# Designing a minibinder against an XRE family transcriptional regulator

The target is an XRE family transcriptional regulator from Pseudonocardiaceae.

Target sequence: MPEDWAAVAQAINERVTELGWRQRELARRSGVSQAIVREIQHHTVERRRSPRTLESLSVALGWHPQHLDAVLHGRTPPALDPATTDRSGLLSARMDALEHRLAEITERLDELKVDLATVIEHVRSTS

Starting binder: MSRRERRREREEIRRALIDFLKALLEDLEDILEEAEDIVDIIKENPGDEDDDDLERLRAIFATIRHNFSVALELIEIINKVL

Backbone model:
């Protein structure tokens, strides 16, 4: 089957609309550069992409990792579980990621507080 | 170690700590943008959120504010003391 990049672009654009995502959100969540995302969404340049690129985009959009590859080749996309098409489940996953990142920052700040208290005590005792 | 060497070392420590805190503040700004994007999605699609989403978002924003406050306070302490 010939590769159908127009179908890939359409699938992505429809899903982004369903998810209510603003500019750059797909790039942010997928880790695929904004330039590549735009090229694929608007199919302005048809270039060979790594399989990982479509995989990363599929996962970010809440799909089976092979979803966009299937669309590209005219196949029925494999289903993930029912929760992956649920907008509420996608919001929860994004909040999980934020909570994790915040917990890491909190831990780093707590560590710095301890280290800084030690440094300040040393400076005062040697001044 | 000479007085000039001690002063240089102290300045390097101060700079390293400030740079680290600035990197954490940049991470917090990115997290804030993502949290605001989630709020925008909810506002554009009322009723799609589950029971806990609003409570989780309130906690996320509170933690963001707290971490910003702590990071900025530490920068001020470092600049004042070191």
């Amino acid at each position: 089957m010939p590769e159908d990049w127009a179908a890939v672009a359409q699938a992505i654009n429809e899903r982004v609309t369903e998810l209510g995502w603003r500019q750059r959100e797909l790039a942010r969540r997928s880790g695929v550069s904004q330039a590549i995302v735009r090229e694929i969404q608007h199919h302005t340049v048809e270039r060979r992409r790594s399989p990982r690129t479509l995989e990363s985009l599929s996962v970010a959009l809440g799909w089976h990792p092979q979803h966009l590859d299937a669309v590209l080749h005219g196949r029925t996309p494999p289903a993930l579980d029912p929760a992956t098409t649920d907008r509420s489940g996608l919001l929860s996953a994004r909040m999980d990621a934020l909570e994790h990142r915040l917990a890491e920052i909190t831990e780093r700040l707590d560590e710095l507080k301890v280290d800084l208290a030690t440094v300040i005590e040393h400076v005062r005792s040697t001044s | 170690m000479s007085r000039r060497e001690r002063r240089r070392e102290r300045e390097e420590i101060r700079r390293a700590l400030i740079d680290f805190l600035k990197a954490l503040l940049e991470d917090l700004e990115d997290i804030l943008e993502e949290a605001e994007d989630i709020v925008d999605i909810i506002k554009e699609n009322p009723g799609d959120e589950d029971d806990d989403d609003l409570e989780r978002l309130r906690a996320i924003f509170a933690t963001i504010r707290h971490n910003f406050s702590v990071a900025l306070e530490l920068i001020e302490i470092i600049n004042k003391v070191l």

All structures and binding effects described here are predicted by computation, not measured in a laboratory.

## Along the two binder helices

The first mutant of the binder is L21M+E44Y+N67I+V81M. Binder L21 and V81 rest against target L112 and I120 respectively, E44 has no lasting partner, and N67 lies against target I105 and L109 while hydrogen bonding to T106. Predicted binding is essentially unchanged, so the starting design remains the running best. M21 adds target L109, while I67 keeps only I105. Gains and losses may cancel.

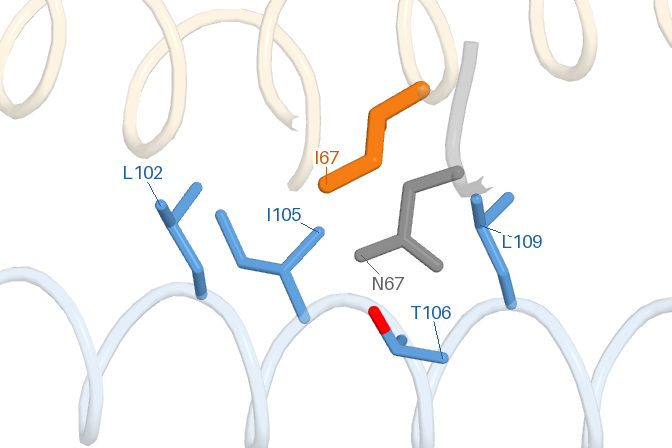
N67I near target L102, I105, T106 and L109, with the old side chain gray, the new one orange and target residues blue. Each close-up shows one of several predicted models, with close polar atoms joined by dashes; the text goes by what most predictions agree on, which may be fewer bonds.

In R10F+E34D+R56K+L57H, the original R10 touches target V123, E34 meets R94 and L98, and L57 meets M95. Binder R56 contacts target S92, M95, D96 and E99. This mutant is predicted to weaken binding. The salt bridges survive, but K56 lacks the hydrogen bond to target S92, F10 only grazes V123, and polar H57 sits against M95. Any of these could contribute.

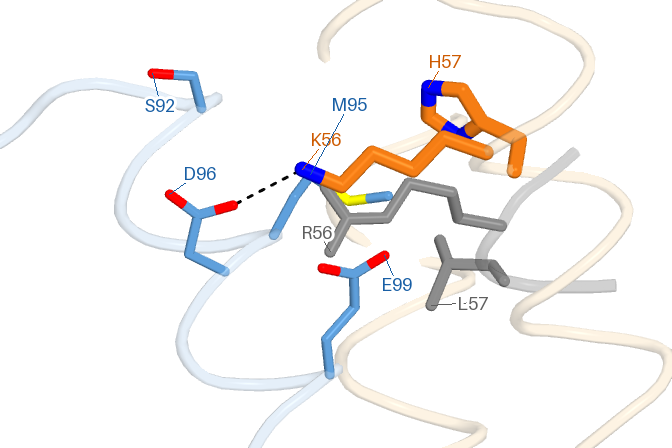
R56K and L57H beside target S92, M95, D96 and E99.

Next comes I31T+D37H+D40E+I41Y. Binder I31 nestles among target L98, R101 and L102, and I41 meets L91, while the two aspartates contribute little contact. Affinity is expected to fall sharply. The binder adopts a different pose, with none of the new residues holding the target. The isoleucines probably provided important hydrophobic packing, though neither is tested alone.

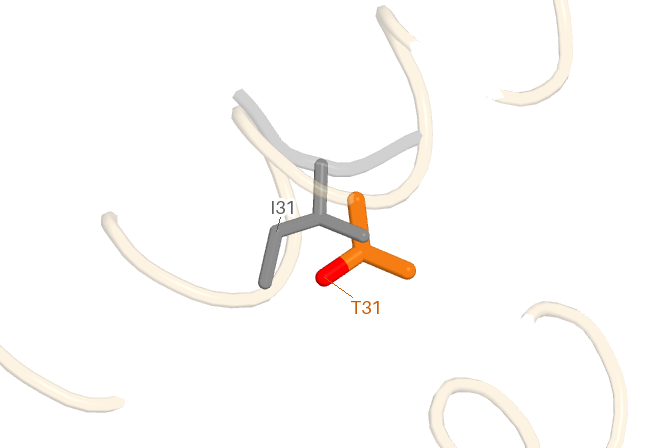
I31T, with the old binder overlaid on the new pose and no target residue close enough to draw.

D48Q+N67I changes a loop aspartate that pairs with target R87, along with the asparagine that bonds to T106. It ranks level with the running best. Q48 gives up the salt bridge and I67 again touches only target I105. Both polar interactions seem dispensable, or are offset by new contacts such as binder D27 with target R108.

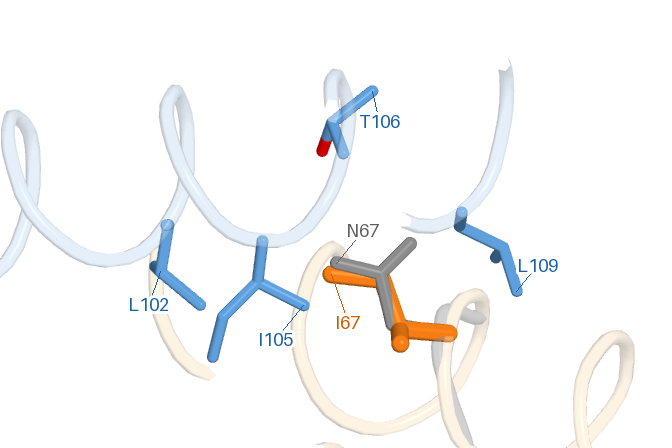
N67I near target L102, I105, T106 and L109, with the old binder overlaid on the new pose.

L21Y+L28R replaces leucines that lie against target L112 and I105, respectively. The pair is predicted to impair binding. Neither new residue keeps a stable contact, suggesting that a bulky ring or a charge fits this aliphatic surface poorly.

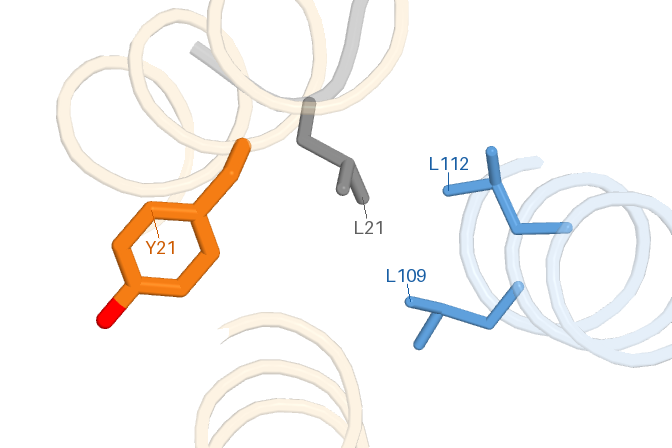
L21Y with target L109 and L112.

## Polar contacts and the packing beside them

R56K+N67H alters the arginine that reaches target S92, M95, D96 and E99 and the asparagine beside I105, T106 and L109. The mutant ranks lower. The pose changes, and both new side chains are left without steady partners. Both mutants containing K56 have fared worse, but each carries other mutations, so lysine is only a suspect.

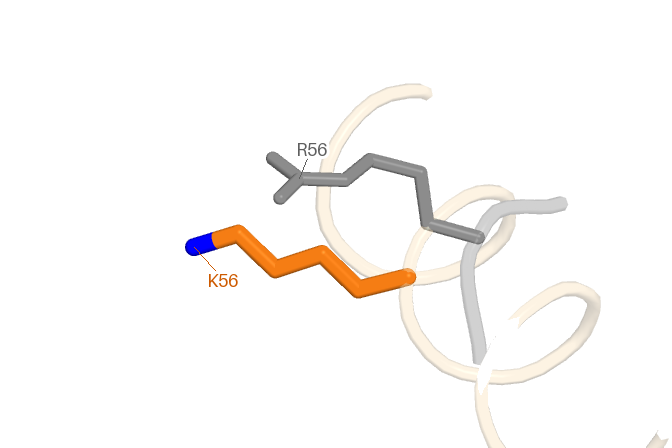
R56K, with the old binder overlaid on the new pose and no target residue within drawing range.

In R6Q+E34R+D53Y+V70S, the outgoing R6 skims target T126, E34 pairs with R94 and touches L98, D53 meets M95, and V70 meets L109 and K113. Little change in affinity is expected. R34 loses the salt bridge and S70 makes scant contact, but Y53 hydrogen bonds to target S88 and leans on L91, which may compensate.

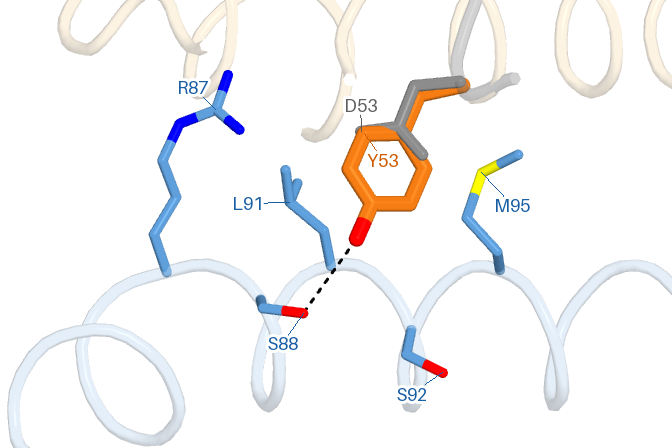
D53Y among target R87, S88, L91, S92 and M95, with the old binder overlaid on the new pose.

L21H+L74A changes two leucines that share target L112, with L74 also reaching K113. It is expected to reduce affinity. H21 still touches target L112 but is more polar, and A74 scarcely reaches L112 or L116. Poorer hydrophobic cover of this patch is a likely cause.

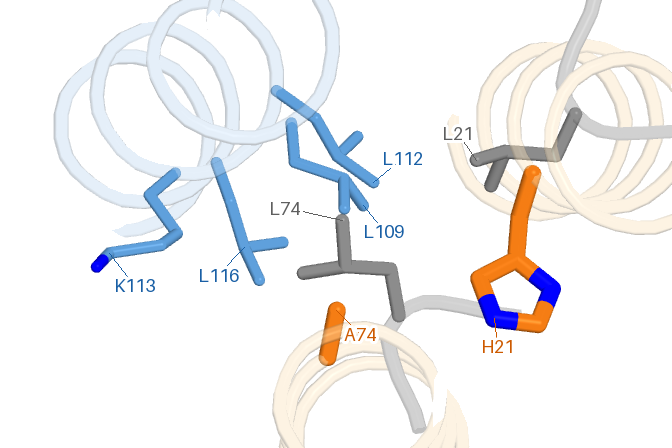
L74A and L21H facing target L109, L112, K113 and L116.

L24A+E34Q+D53N+R56Q removes a leucine lying on target I105 and L109. It also neutralizes the residues paired with target R94 (E34), touching M95 (D53) and paired with D96 and E99 (R56). Predicted binding holds steady. Q56 replaces its salt bridges with hydrogen bonds to the same acids, and binder D27 meets target I105 as A24 recedes. Such substitute contacts may explain the tolerance.

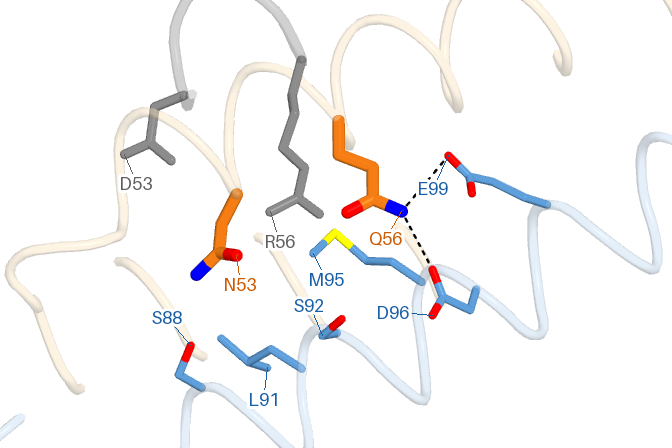
R56Q and D53N near target S88, L91, S92, M95, D96 and E99.

The next mutant is D30Y+E34L+I60Y+N67I. Binder D30 brushes target R101, E34 meets R94 and L98, I60 sits among M95, L98, E99 and L102, and N67 bonds to T106. Binding is predicted to weaken. Y30 reaches target T17 and G20, but Y60 loses M95, and binder L21, L24 and L28 each lose a hydrophobic contact. The large rings may disturb the fit of the helices.

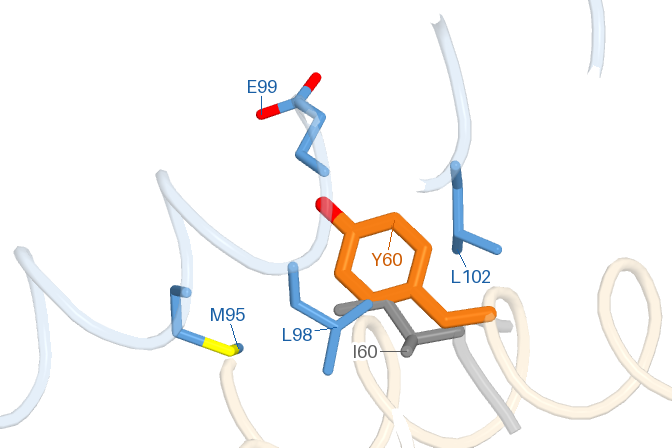
I60Y against target M95, L98, E99 and L102, with the old binder overlaid on the new pose.

## The interface edge and the connecting loop

F20R+N45F changes a phenylalanine lying on target R108 and L112 and a loop asparagine touching R87. It is predicted to improve binding and becomes the running best. R20 still covers target L112 and adds a salt bridge to D115, while F45 makes a backbone hydrogen bond with R87. Arginine plausibly suits this edge because it offers a hydrocarbon stem and a charged tip, although the two mutations are not separated.

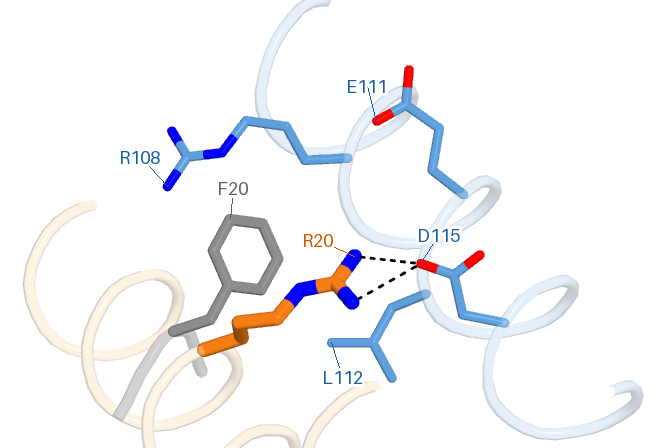
F20R beside target R108, E111, L112 and D115.

On this new background, E34Q+F45H changes the glutamate contacting target R94 and L98 and the phenylalanine bonded to R87. The ranking hardly moves, and the running best stays. Q34 keeps target L98 without the salt bridge, and H45 preserves the backbone bond. Neither the charge at binder position 34 nor phenylalanine itself at 45 appears essential.

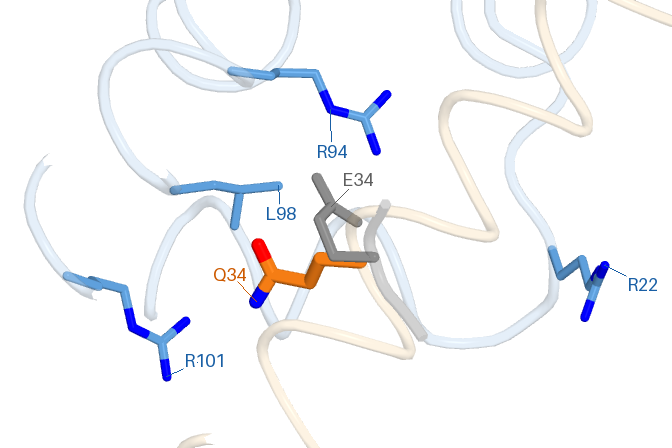
E34Q near target R22, R94, L98 and R101.

In L24D+E34Q+D53Q+N67L, the original L24 contacts target I105, R108 and L109, E34 contacts R94 and L98, D53 touches M95, and N67 meets T106 and L109. The mutant is expected to enhance affinity and takes over as the running best. D24 forms a salt bridge with target R108. Q53 hydrogen bonds to S88 and lies against L91 and M95 on the target, while L67 settles among L102, I105 and L109, covering more than I67 did. These three mutations probably match the local chemistry better, but their shares are unknown.

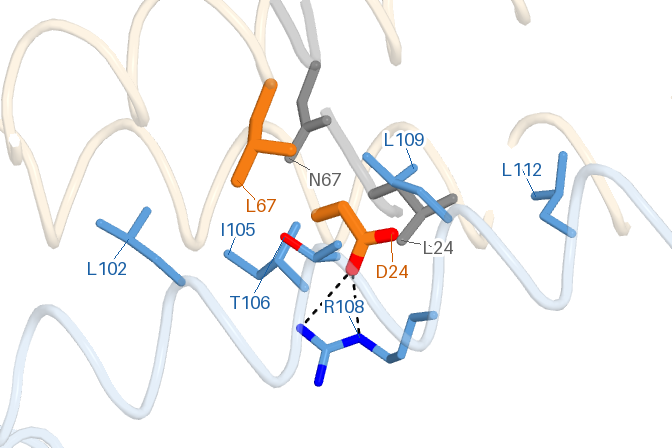
N67L and L24D with target L102, I105, T106, R108, L109 and L112.

## Around target R87, R101 and K113

F45I+R56Q alters the loop residue bonded to target R87 and the arginine engaging S92, M95, D96 and E99. It ranks far below the running best. In a changed pose, I45 touches target R87 and L91, while Q56 has no stable partner. Since Q56 was tolerated earlier, the loss may reflect I45, the combination or the new background.

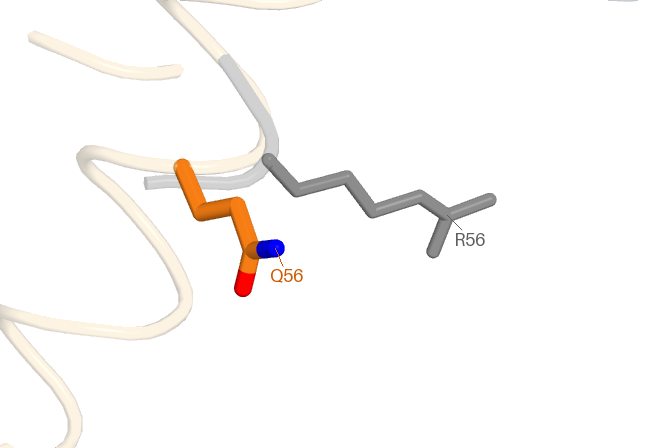
R56Q, with the old binder overlaid on the new pose and no target residue near enough to show.

D30T+A35F+I64V+L74K follows. Binder D30 now pairs with target R101, A35 grazes L98, I64 meets L102, and L74 meets K113. The mutant is predicted to impair binding severely. Target R101 loses its salt bridges to binder positions 27 and 30, F35 and V64 make only glancing contact, and K74 moves onto target L116 and I120. Lost charge pairing and a lysine on a hydrophobic patch could both be costly.

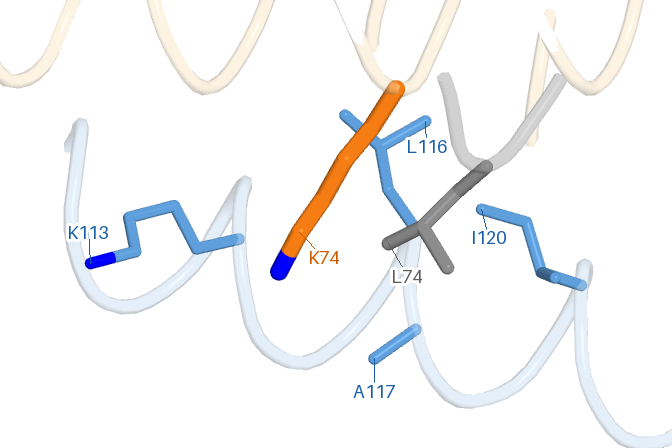
L74K near target K113, L116, A117 and I120, with the old binder overlaid on the new pose.

D27E+D48E lengthens two acids. D27 pairs with target R101 and R108 and touches I105, whereas D48 no longer has a steady partner. Predicted affinity stays about the same, and the mutations are not kept. E27 makes the same contacts, suggesting that either length serves here.

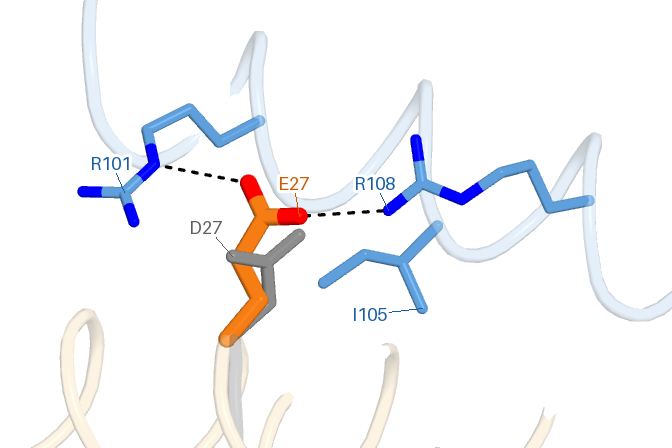
D27E with target R101, I105 and R108, with the old binder overlaid on the new pose.

## The whole interface

The overall best design carries F20R+L24D+E34Q+N45F+D53Q+N67L. It is predicted to bind more strongly than the starting design, with a confidently modelled interface.

Final binder: MSRRERRREREEIRRALIDRLKADLEDLEDILEQAEDIVDIIKEFPGDEDDDQLERLRAIFATIRHLFSVALELIEIINKVL

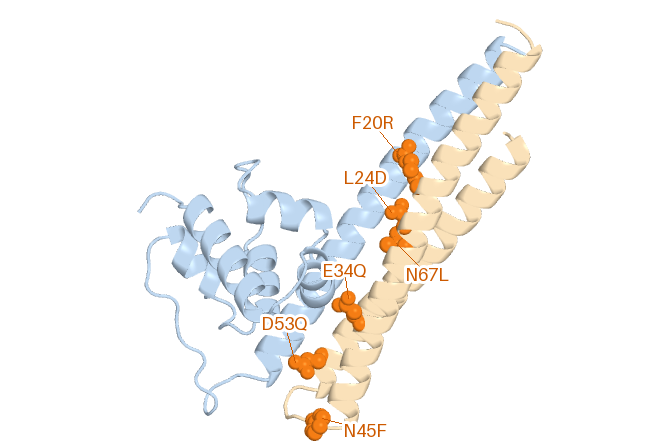
The final complex, with the target pale blue, the binder pale orange and side chains that differ from the start as orange spheres.

The predictions favor aliphatic side chains along the target's hydrophobic stripe, which runs from L91 to I120. Binder I41 and I42 cover target L91, and L57 and I60 cover M95. Binder I31, I64 and L67 gather around target L102, L28 meets I105, L17 and L21 meet L112, and L74, I78 and V81 continue along K113, L116 and I120.

Beside that stripe, the predictions favor complementary polar groups: acids at binder positions 24, 27 and 30 for target R101 and R108, arginine at 20 for target D115, and arginine at 56 for target S92, D96 and E99. Glutamine at binder position 53 suits target S88, and phenylalanine or histidine at 45 preserves the backbone bond to target R87. The salt bridge to target R94 appears optional.

The predictions disfavor mutants that put polar, charged or bulky aromatic residues at binder positions 21, 28, 31, 41, 57, 60 or 74, shrink L74, or place lysine at 56. Because mutations always come in groups, each of these position-specific preferences remains an inference.